# Recognition of a DUF2188 domain-containing protein by a nanobody

Target, a DUF2188 domain-containing protein: MKKKLDDVWTVVYKDHDEEPMAFSYYSKTDAEIAKQTIEKSNGTQLVNEKEEVVGHIHLDWVYLIQGRLIKTD

Starting nanobody (VHH): QVQLQESGGGLVQAGGSLRLSCAASGRTFSLYIMGWFRQAPGKEREFVAAILVFLRRTYDADSVKGRFAISRDNAKNTVYLQMNSLKPEDTAVYYCAAQDSASLSFSEEEFDYWGQGTQVTVSS

Structure prediction before any mutation:
Amino acid sequence: MKKKLDDVWTVVYKDHDEEPMAFSYYSKTDAEIAKQTIEKSNGTQLVNEKEEVVGHIHLDWVYLIQGRLIKTD
Amino acid sequence: QVQLQESGGGLVQAGGSLRLSCAASGRTFSLYIMGWFRQAPGKEREFVAAILVFLRRTYDADSVKGRFAISRDNAKNTVYLQMNSLKPEDTAVYYCAAQDSASLSFSEEEFDYWGQGTQVTVSS
């Protein structure tokens, strides 16, 4: 059985306080929505159940990149 | 639309452990926060824990800090609540909840989607 290559679309992003993270999707459209969702949080305050500010979201960068997934037997 | 389904509830002796699961389906890639609330008989529903879907940030209520841990499986759109050192006062219906707004608040009012709940009963 031949190896099959699938395109994947990866949103790669860096929370200022954490290591970079990524999510990969088979659909470019899904990846674009996820990227927008992540970007929307940038610069916002996180508020707990007592209405206290407990954090601030600071993303250094957000990118969408194309990759290939190799499926092996 | 997003659908949430809890599982893993049950009866356990004090000091024991349970792991609750919440599987999300539908348009899950637009979710910002997922979390757990609980409601004991005769009490108001209260916040337990939350996780930011795309970030490695979790928050626990003071009453469960150090005993419960929320986590997420990125591959399955599933959130877990690991409950350790359980006490009779942890007895409640546990609800999974999620929000797709950019408010980034743990207030109950900000959660758009709710599961049907799973019973956790902790016996002496």

The site on the target combines a helical face (D30 to S41), strand residues such as Y13, F23, L46, V47 and I57, and loops bearing the acidic D17, E18 and E49. The nanobody approaches it with all three CDRs and some framework.

Numbering is sequential along each chain, rather than by an antibody scheme, and residues belong to the nanobody unless marked as the target's. All structures and binding effects are predictions from modelled interfaces, not measurements. Each variant is made from, and compared with, the running best, initially the starting nanobody.

## 1. Y32M/F54G

Predicted affinity decreases with Y32M/F54G. In CDR1, methionine preserves the tyrosine's contacts with target T37 and S41. In CDR2, glycine keeps a backbone hydrogen bond to target Y13 but gives up the ring's packing against target Y13, F23, A34, T37 and I38. Emptying this largely nonpolar site is the likelier cost.

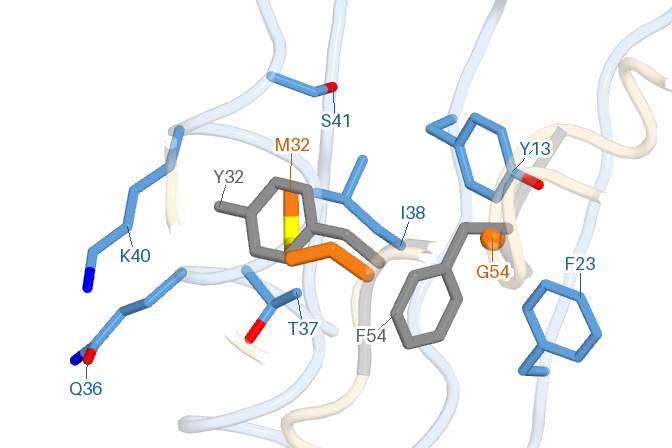
F54G and Y32M near target Y13, F23, T37 and S41, with old side chains gray, new ones orange and target residues blue. In every panel, a dashed line is a polar contact in that particular model; a bond that most other predictions lack is treated as absent in the text.

## 2. F54W/F106S

F54W/F106S is computed to be unfavorable. Tryptophan retains most contacts at 54 but no longer packs against target Y13. Serine in CDR3 keeps the backbone hydrogen bond to target V47 while leaving target L46, N48 and E49 uncovered, and framework F47 loses target E49. Either mutation could be responsible.

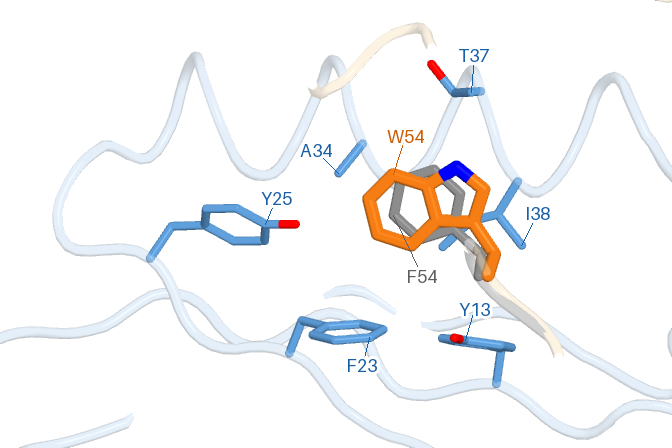
F54W beside target Y13, F23, T37 and I38.

## 3. L52F/R57G

With L52F/R57G, both in CDR2, the modelled interaction gets weaker. L52 rests on target L46, whereas phenylalanine only grazes target I57. Glycine removes the arginine's salt bridges to target D15 and D17 and its hydrogen bond to the target H56 backbone. Lost packing and lost charge pairing may both contribute.

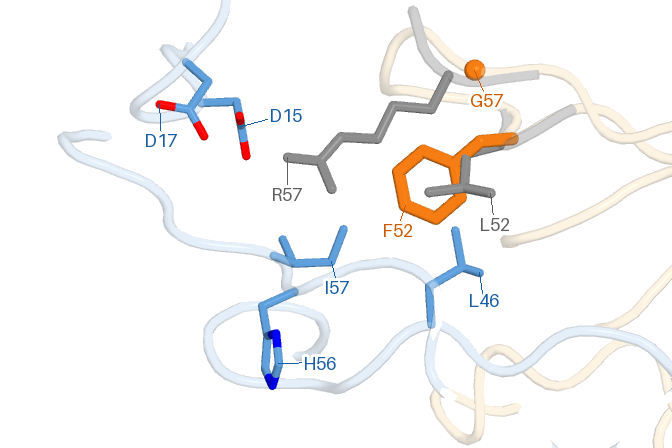
R57G and L52F near target D15, D17, L46 and H56.

## 4. L55K/Y59F

L55K/Y59F is predicted to stabilize the complex and becomes the running best. Lysine trades the leucine's packing against target Y13 and I57 for salt bridges to target D15 and D17 and contact with target E18, although R57 loses its bridge to target D15. F59, also in CDR2, stays on target V54 but leaves target L46. Charge complementarity plausibly helps, though neither mutation is isolated.

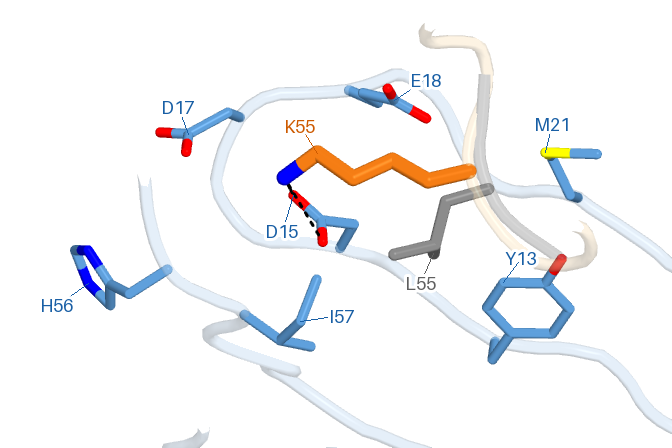
L55K among target Y13, D15, D17 and E18.

## 5. S30Q/F106H

Predicted affinity decreases sharply with S30Q/F106H. Residue 30 in CDR1 remains peripheral. Histidine still meets target N48 and E49 and hydrogen-bonds to the target V47 backbone, but the backbone-to-backbone pairing is gone. Framework D62 also approaches the like-charged target E49. A more polar ring may seat this edge poorly.

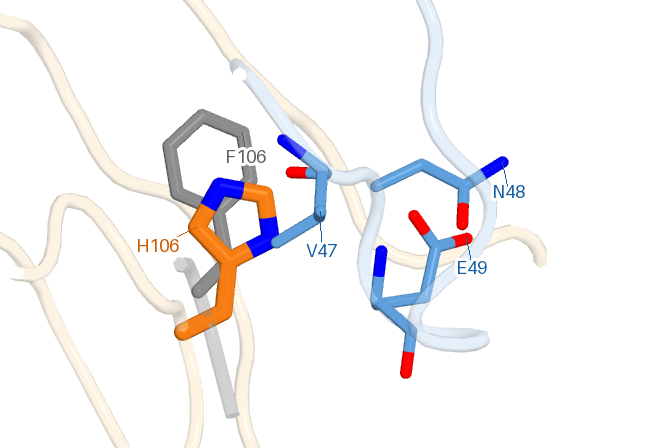
F106H beside target V47, N48 and E49.

## 6. F106Y

F106Y alone weakens the modelled interaction. The backbone hydrogen bond to target V47 survives, but the ring's contacts shift from target N48 and E49 to target V47 and N48. Since only a hydroxyl is added, the position appears to prefer an unsubstituted, nonpolar ring.

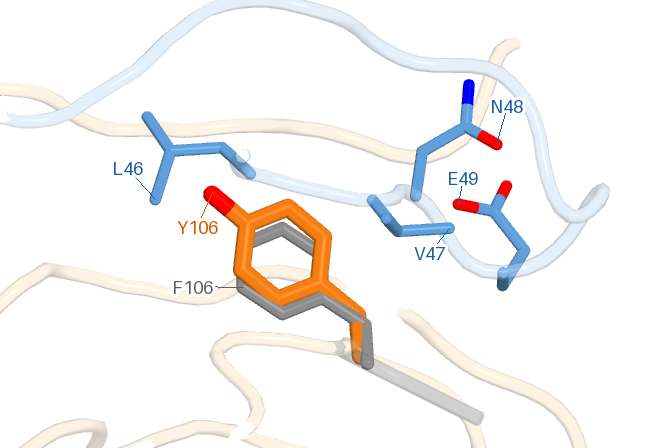
F106Y beside target L46, V47, N48 and E49.

## 7. S30H/L52H

S30H/L52H is computed to be strongly unfavorable. No reliable binding arrangement emerges, so the new contacts are unknown. S30 only skims the target helix, whereas L52 lies against target L46, making a polar ring at 52 the more suspect change.

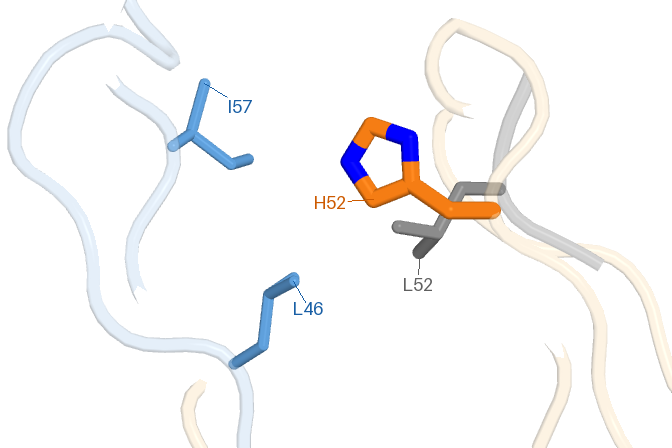
L52H with target L46 and I57.

## 8. L104R/S105T

The CDR3 pair L104R/S105T is predicted to destabilize the complex greatly. Arginine keeps the backbone hydrogen bond to target V47 but exchanges the nonpolar target L46 and I57 for target Q45. Residue 105 remains marginal, while K55 and R56 lose contacts. A charge seems ill suited to the leucine's hydrophobic patch.

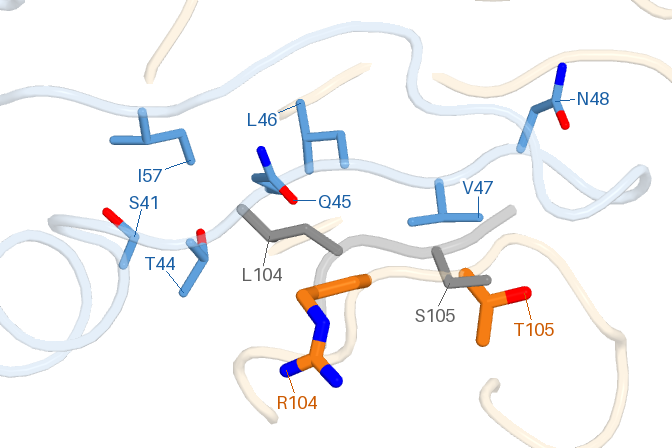
L104R and S105T near target Q45, L46, V47 and I57.

## 9. S103K/F106H

S103K/F106H brings a large decrease in predicted affinity, and the nanobody's placement becomes uncertain. The replaced serine, in CDR3, only brushes target T44 and Q45. Histidine at 106 is shared with variant 5, which casts suspicion on it without excluding the lysine.

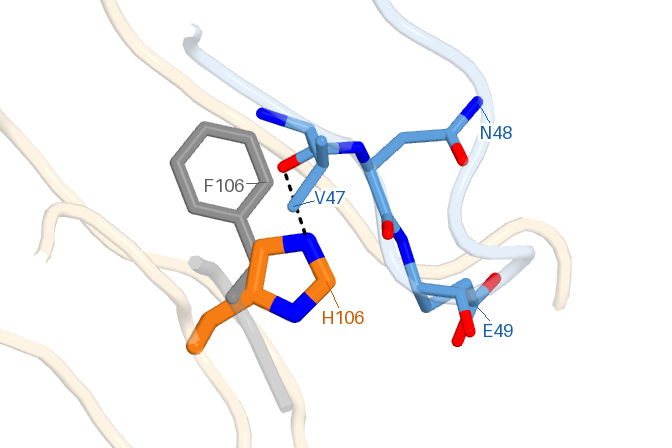
F106H with target V47, N48 and E49.

## 10. S30F/V53F

Predicted affinity is essentially unchanged by S30F/V53F, which is not kept. F30 gains packing against target I33, while residue 53 in CDR2 still hardly reaches target F23. F54 shifts from target F23 and T37 toward target S41 and I57, so gains and losses may cancel.

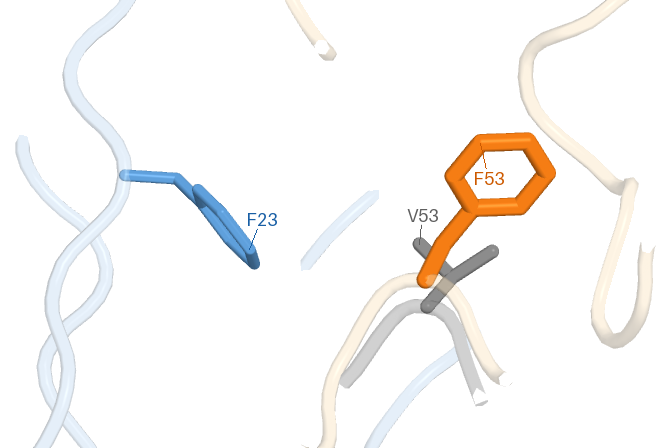
V53F near target F23.

## 11. F54I/K55P

The modelled interaction gets much weaker with F54I/K55P, and no dependable docking is found. Isoleucine removes the ring lying between target Y13, F23 and I38. Proline removes the charge paired with target D15 and D17, and may also distort CDR2 by restricting its backbone.

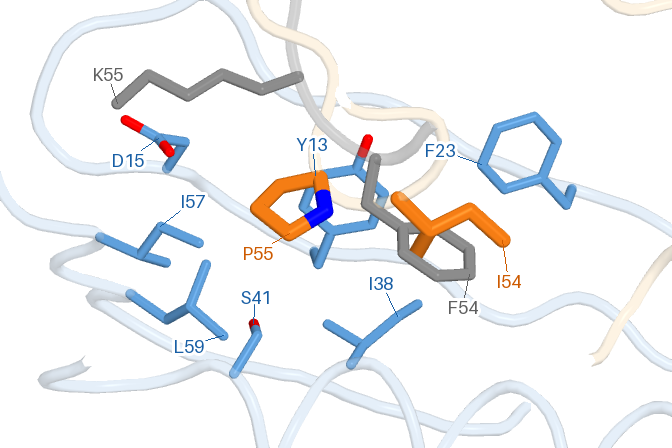
F54I and K55P with target Y13, D15, F23 and I38.

## 12. R56Y/S105G

R56Y/S105G is computed to be highly unfavorable. Tyrosine in CDR2 maintains contact with target M21 but loses the arginine's salt bridge, backbone hydrogen bond and packing with target E18. Residue 105 scarcely meets target V47 in either form. Lost anchoring to the acidic loop is a likely cause, although glycine could also loosen CDR3.

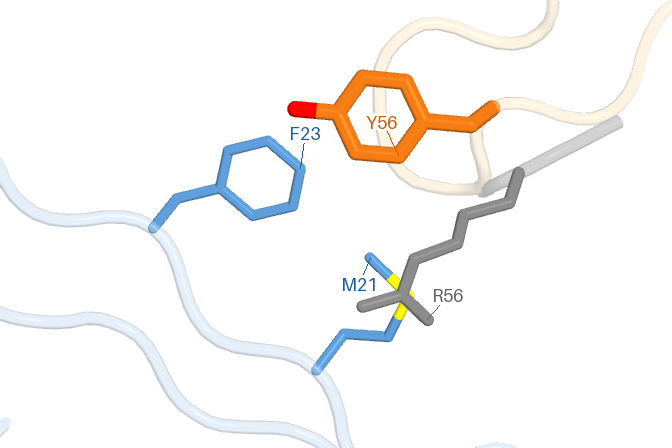
R56Y near target M21 and F23, with the old binder laid onto the new pose.

## 13. Y32N/R57Y

Predicted affinity decreases markedly for Y32N/R57Y. The short asparagine gives up the tyrosine's packing against target T37 and S41 and its hydrogen bond to the target T37 backbone. Y57 gains target L46 where arginine makes only glancing contacts, but R56 loosens from target E18. Both the helix and the acidic loop appear less well held.

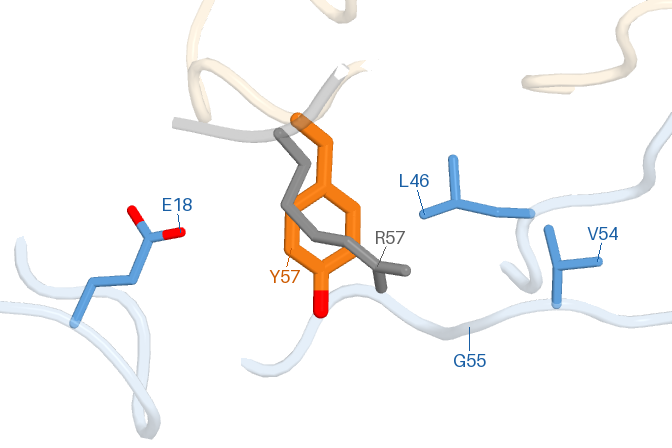
R57Y near target E18, L46, V54 and G55.

## 14. F29L

F29L increases predicted affinity and joins L55K/Y59F in the running best. This CDR1 leucine keeps the contacts with target Y25, D30 and I33 and the backbone hydrogen bond to target T37, losing target A34. Elsewhere, F59 and F106 gain target L46, and K55 gains target I57 while losing its bridge to target D17. The smaller side chain may let the whole nanobody settle better.

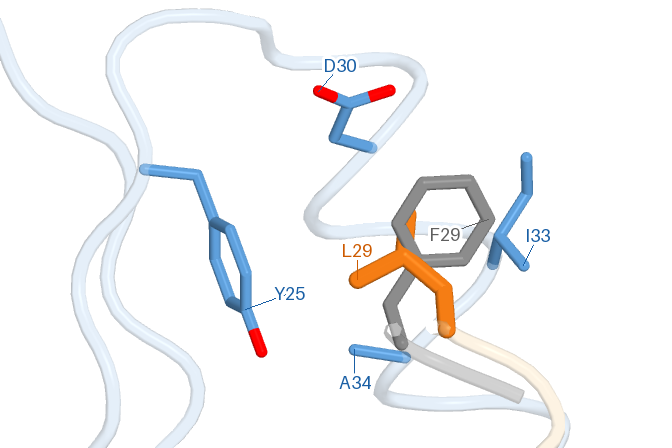
F29L against target Y25, D30, I33 and A34.

## 15. K55R/S103H

K55R/S103H is computed to be about neutral and is set aside. Arginine preserves the salt bridge to target D15, while hydrogen bonding moves from the target H56 backbone to target S41 and the target I38 backbone. Histidine makes no lasting contact. The two basic residues seem comparable at 55.

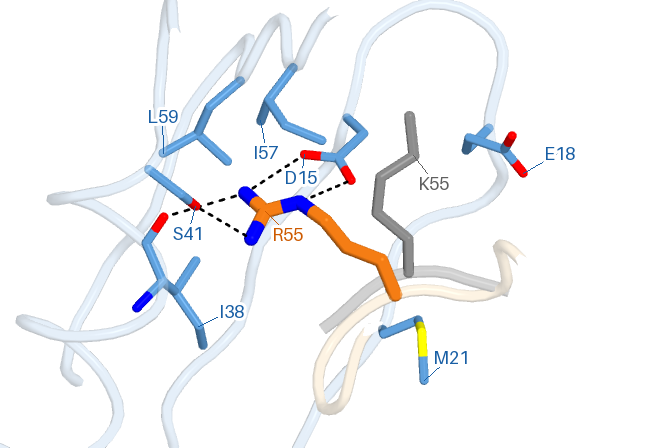
K55R among target D15, I38, S41 and I57.

## 16. R56M/S105F

R56M/S105F is predicted to destabilize the complex severely. R56 touches target E18 and M21 and hydrogen-bonds along the target E18–P20 loop, whereas methionine finds no stable partner. F105 gains packing against target V47, evidently without compensating. Together with variant 12, this points to arginine's polar reach, although both variants also alter 105.

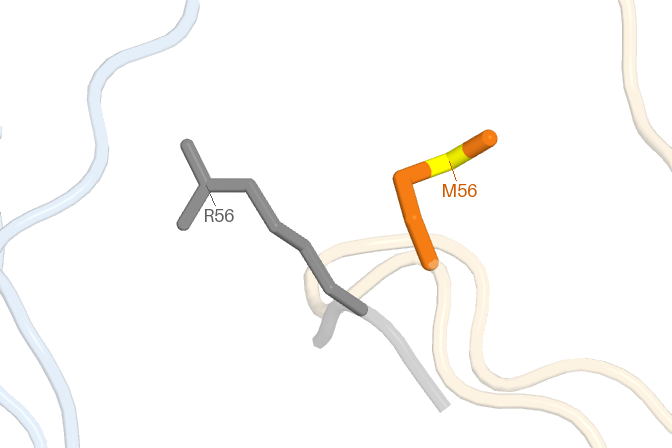
R56M, with the old binder laid onto the new pose and no target residue close enough to draw.

## 17. L29P

L29P leaves the modelled interaction about as strong as before, and leucine stays. Proline preserves the leucine's contacts and adds target A34, while R27 gains target I33. A compact nonpolar residue appears sufficient here.

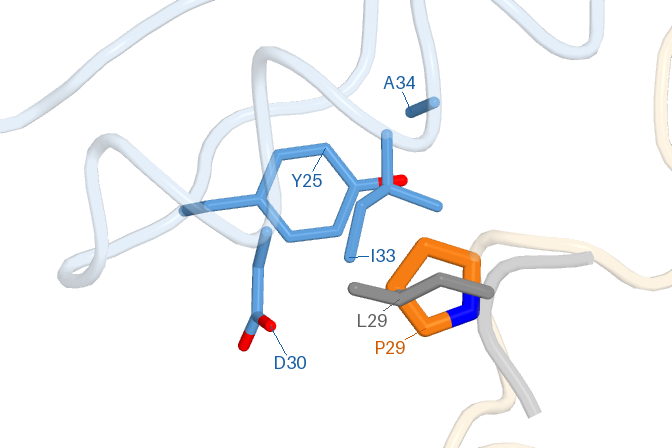
L29P against target Y25, D30, I33 and A34.

## 18. F59A/S103Y

Predicted affinity holds roughly steady with F59A/S103Y, so the running best stands. Alanine abandons target L46 and V54, and Y103 merely skims target V47. R57 moves onto target L46, perhaps compensating. The ring at 59 seems dispensable in this setting.

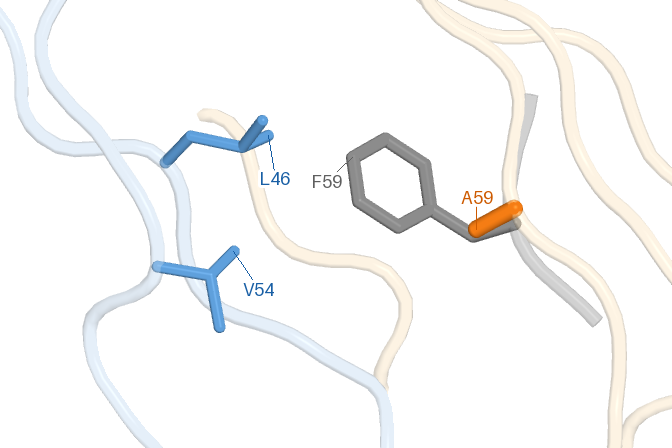
F59A near target L46 and V54.

## 19. F54Y/K55F

F54Y/K55F strengthens the modelled interaction and becomes the running best. Y54 keeps the backbone hydrogen bond to target Y13, but its packing trades that residue for target A34. F55 gives up the lysine's salt bridge and lies against target Y13, D15, S41, I57 and L59, while R57 now bridges to target D15 and E18. The gain may come from filling a nonpolar hollow while a neighbor takes over the charge pairing, though the two mutations are not separated.

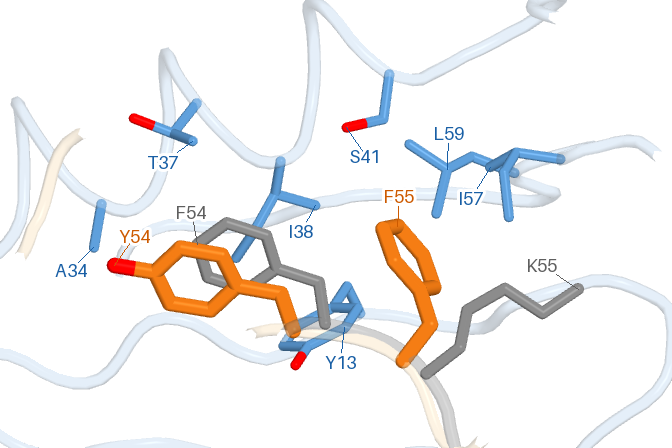
K55F and F54Y among target Y13, I38, S41, I57 and L59.

## The resulting design

The best design overall carries F29L/F54Y/L55F/Y59F relative to the start. Its predicted affinity is much higher, and its interface is modelled with confidence.

Final sequence: QVQLQESGGGLVQAGGSLRLSCAASGRTLSLYIMGWFRQAPGKEREFVAAILVYFRRTFDADSVKGRFAISRDNAKNTVYLQMNSLKPEDTAVYYCAAQDSASLSFSEEEFDYWGQGTQVTVSS

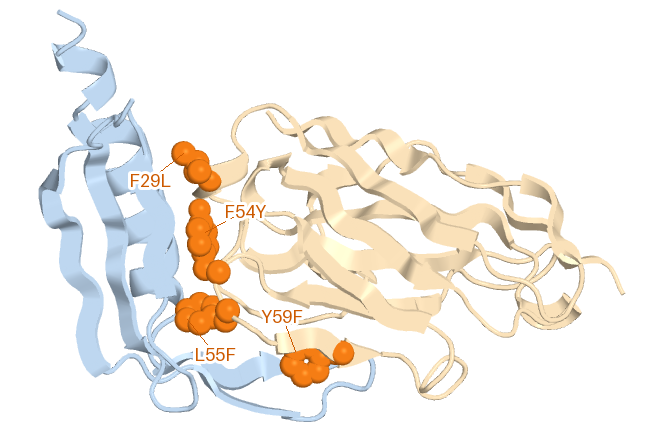
The final complex, with the target pale blue, the binder pale orange and side chains differing from the start as orange spheres.

## What the target wants

The predictions favor a CDR2 that combines aromatic packing with positive charge. Position 54 suits phenylalanine or tyrosine against target F23, T37 and I38. Position 55 accepts a basic residue, but the best design has phenylalanine there, with R56 and R57 engaging the acidic region around target D15 and E18. L52 and L104 cover target L46, and the backbones of L104 and F106 pair with target V47. Along the target helix, the predictions favor leucine or proline over phenylalanine at 29, and retaining Y32. Positions 30, 53, 59 and 103 each tolerate some change.

The predictions disfavor even an added hydroxyl on F106. With less certainty, because the mutations come in pairs, they also argue against polar or charged residues at 52 and 104, nonaromatic residues at 54, proline at 55, a short polar residue at 32, and replacing either arginine at 56 or 57.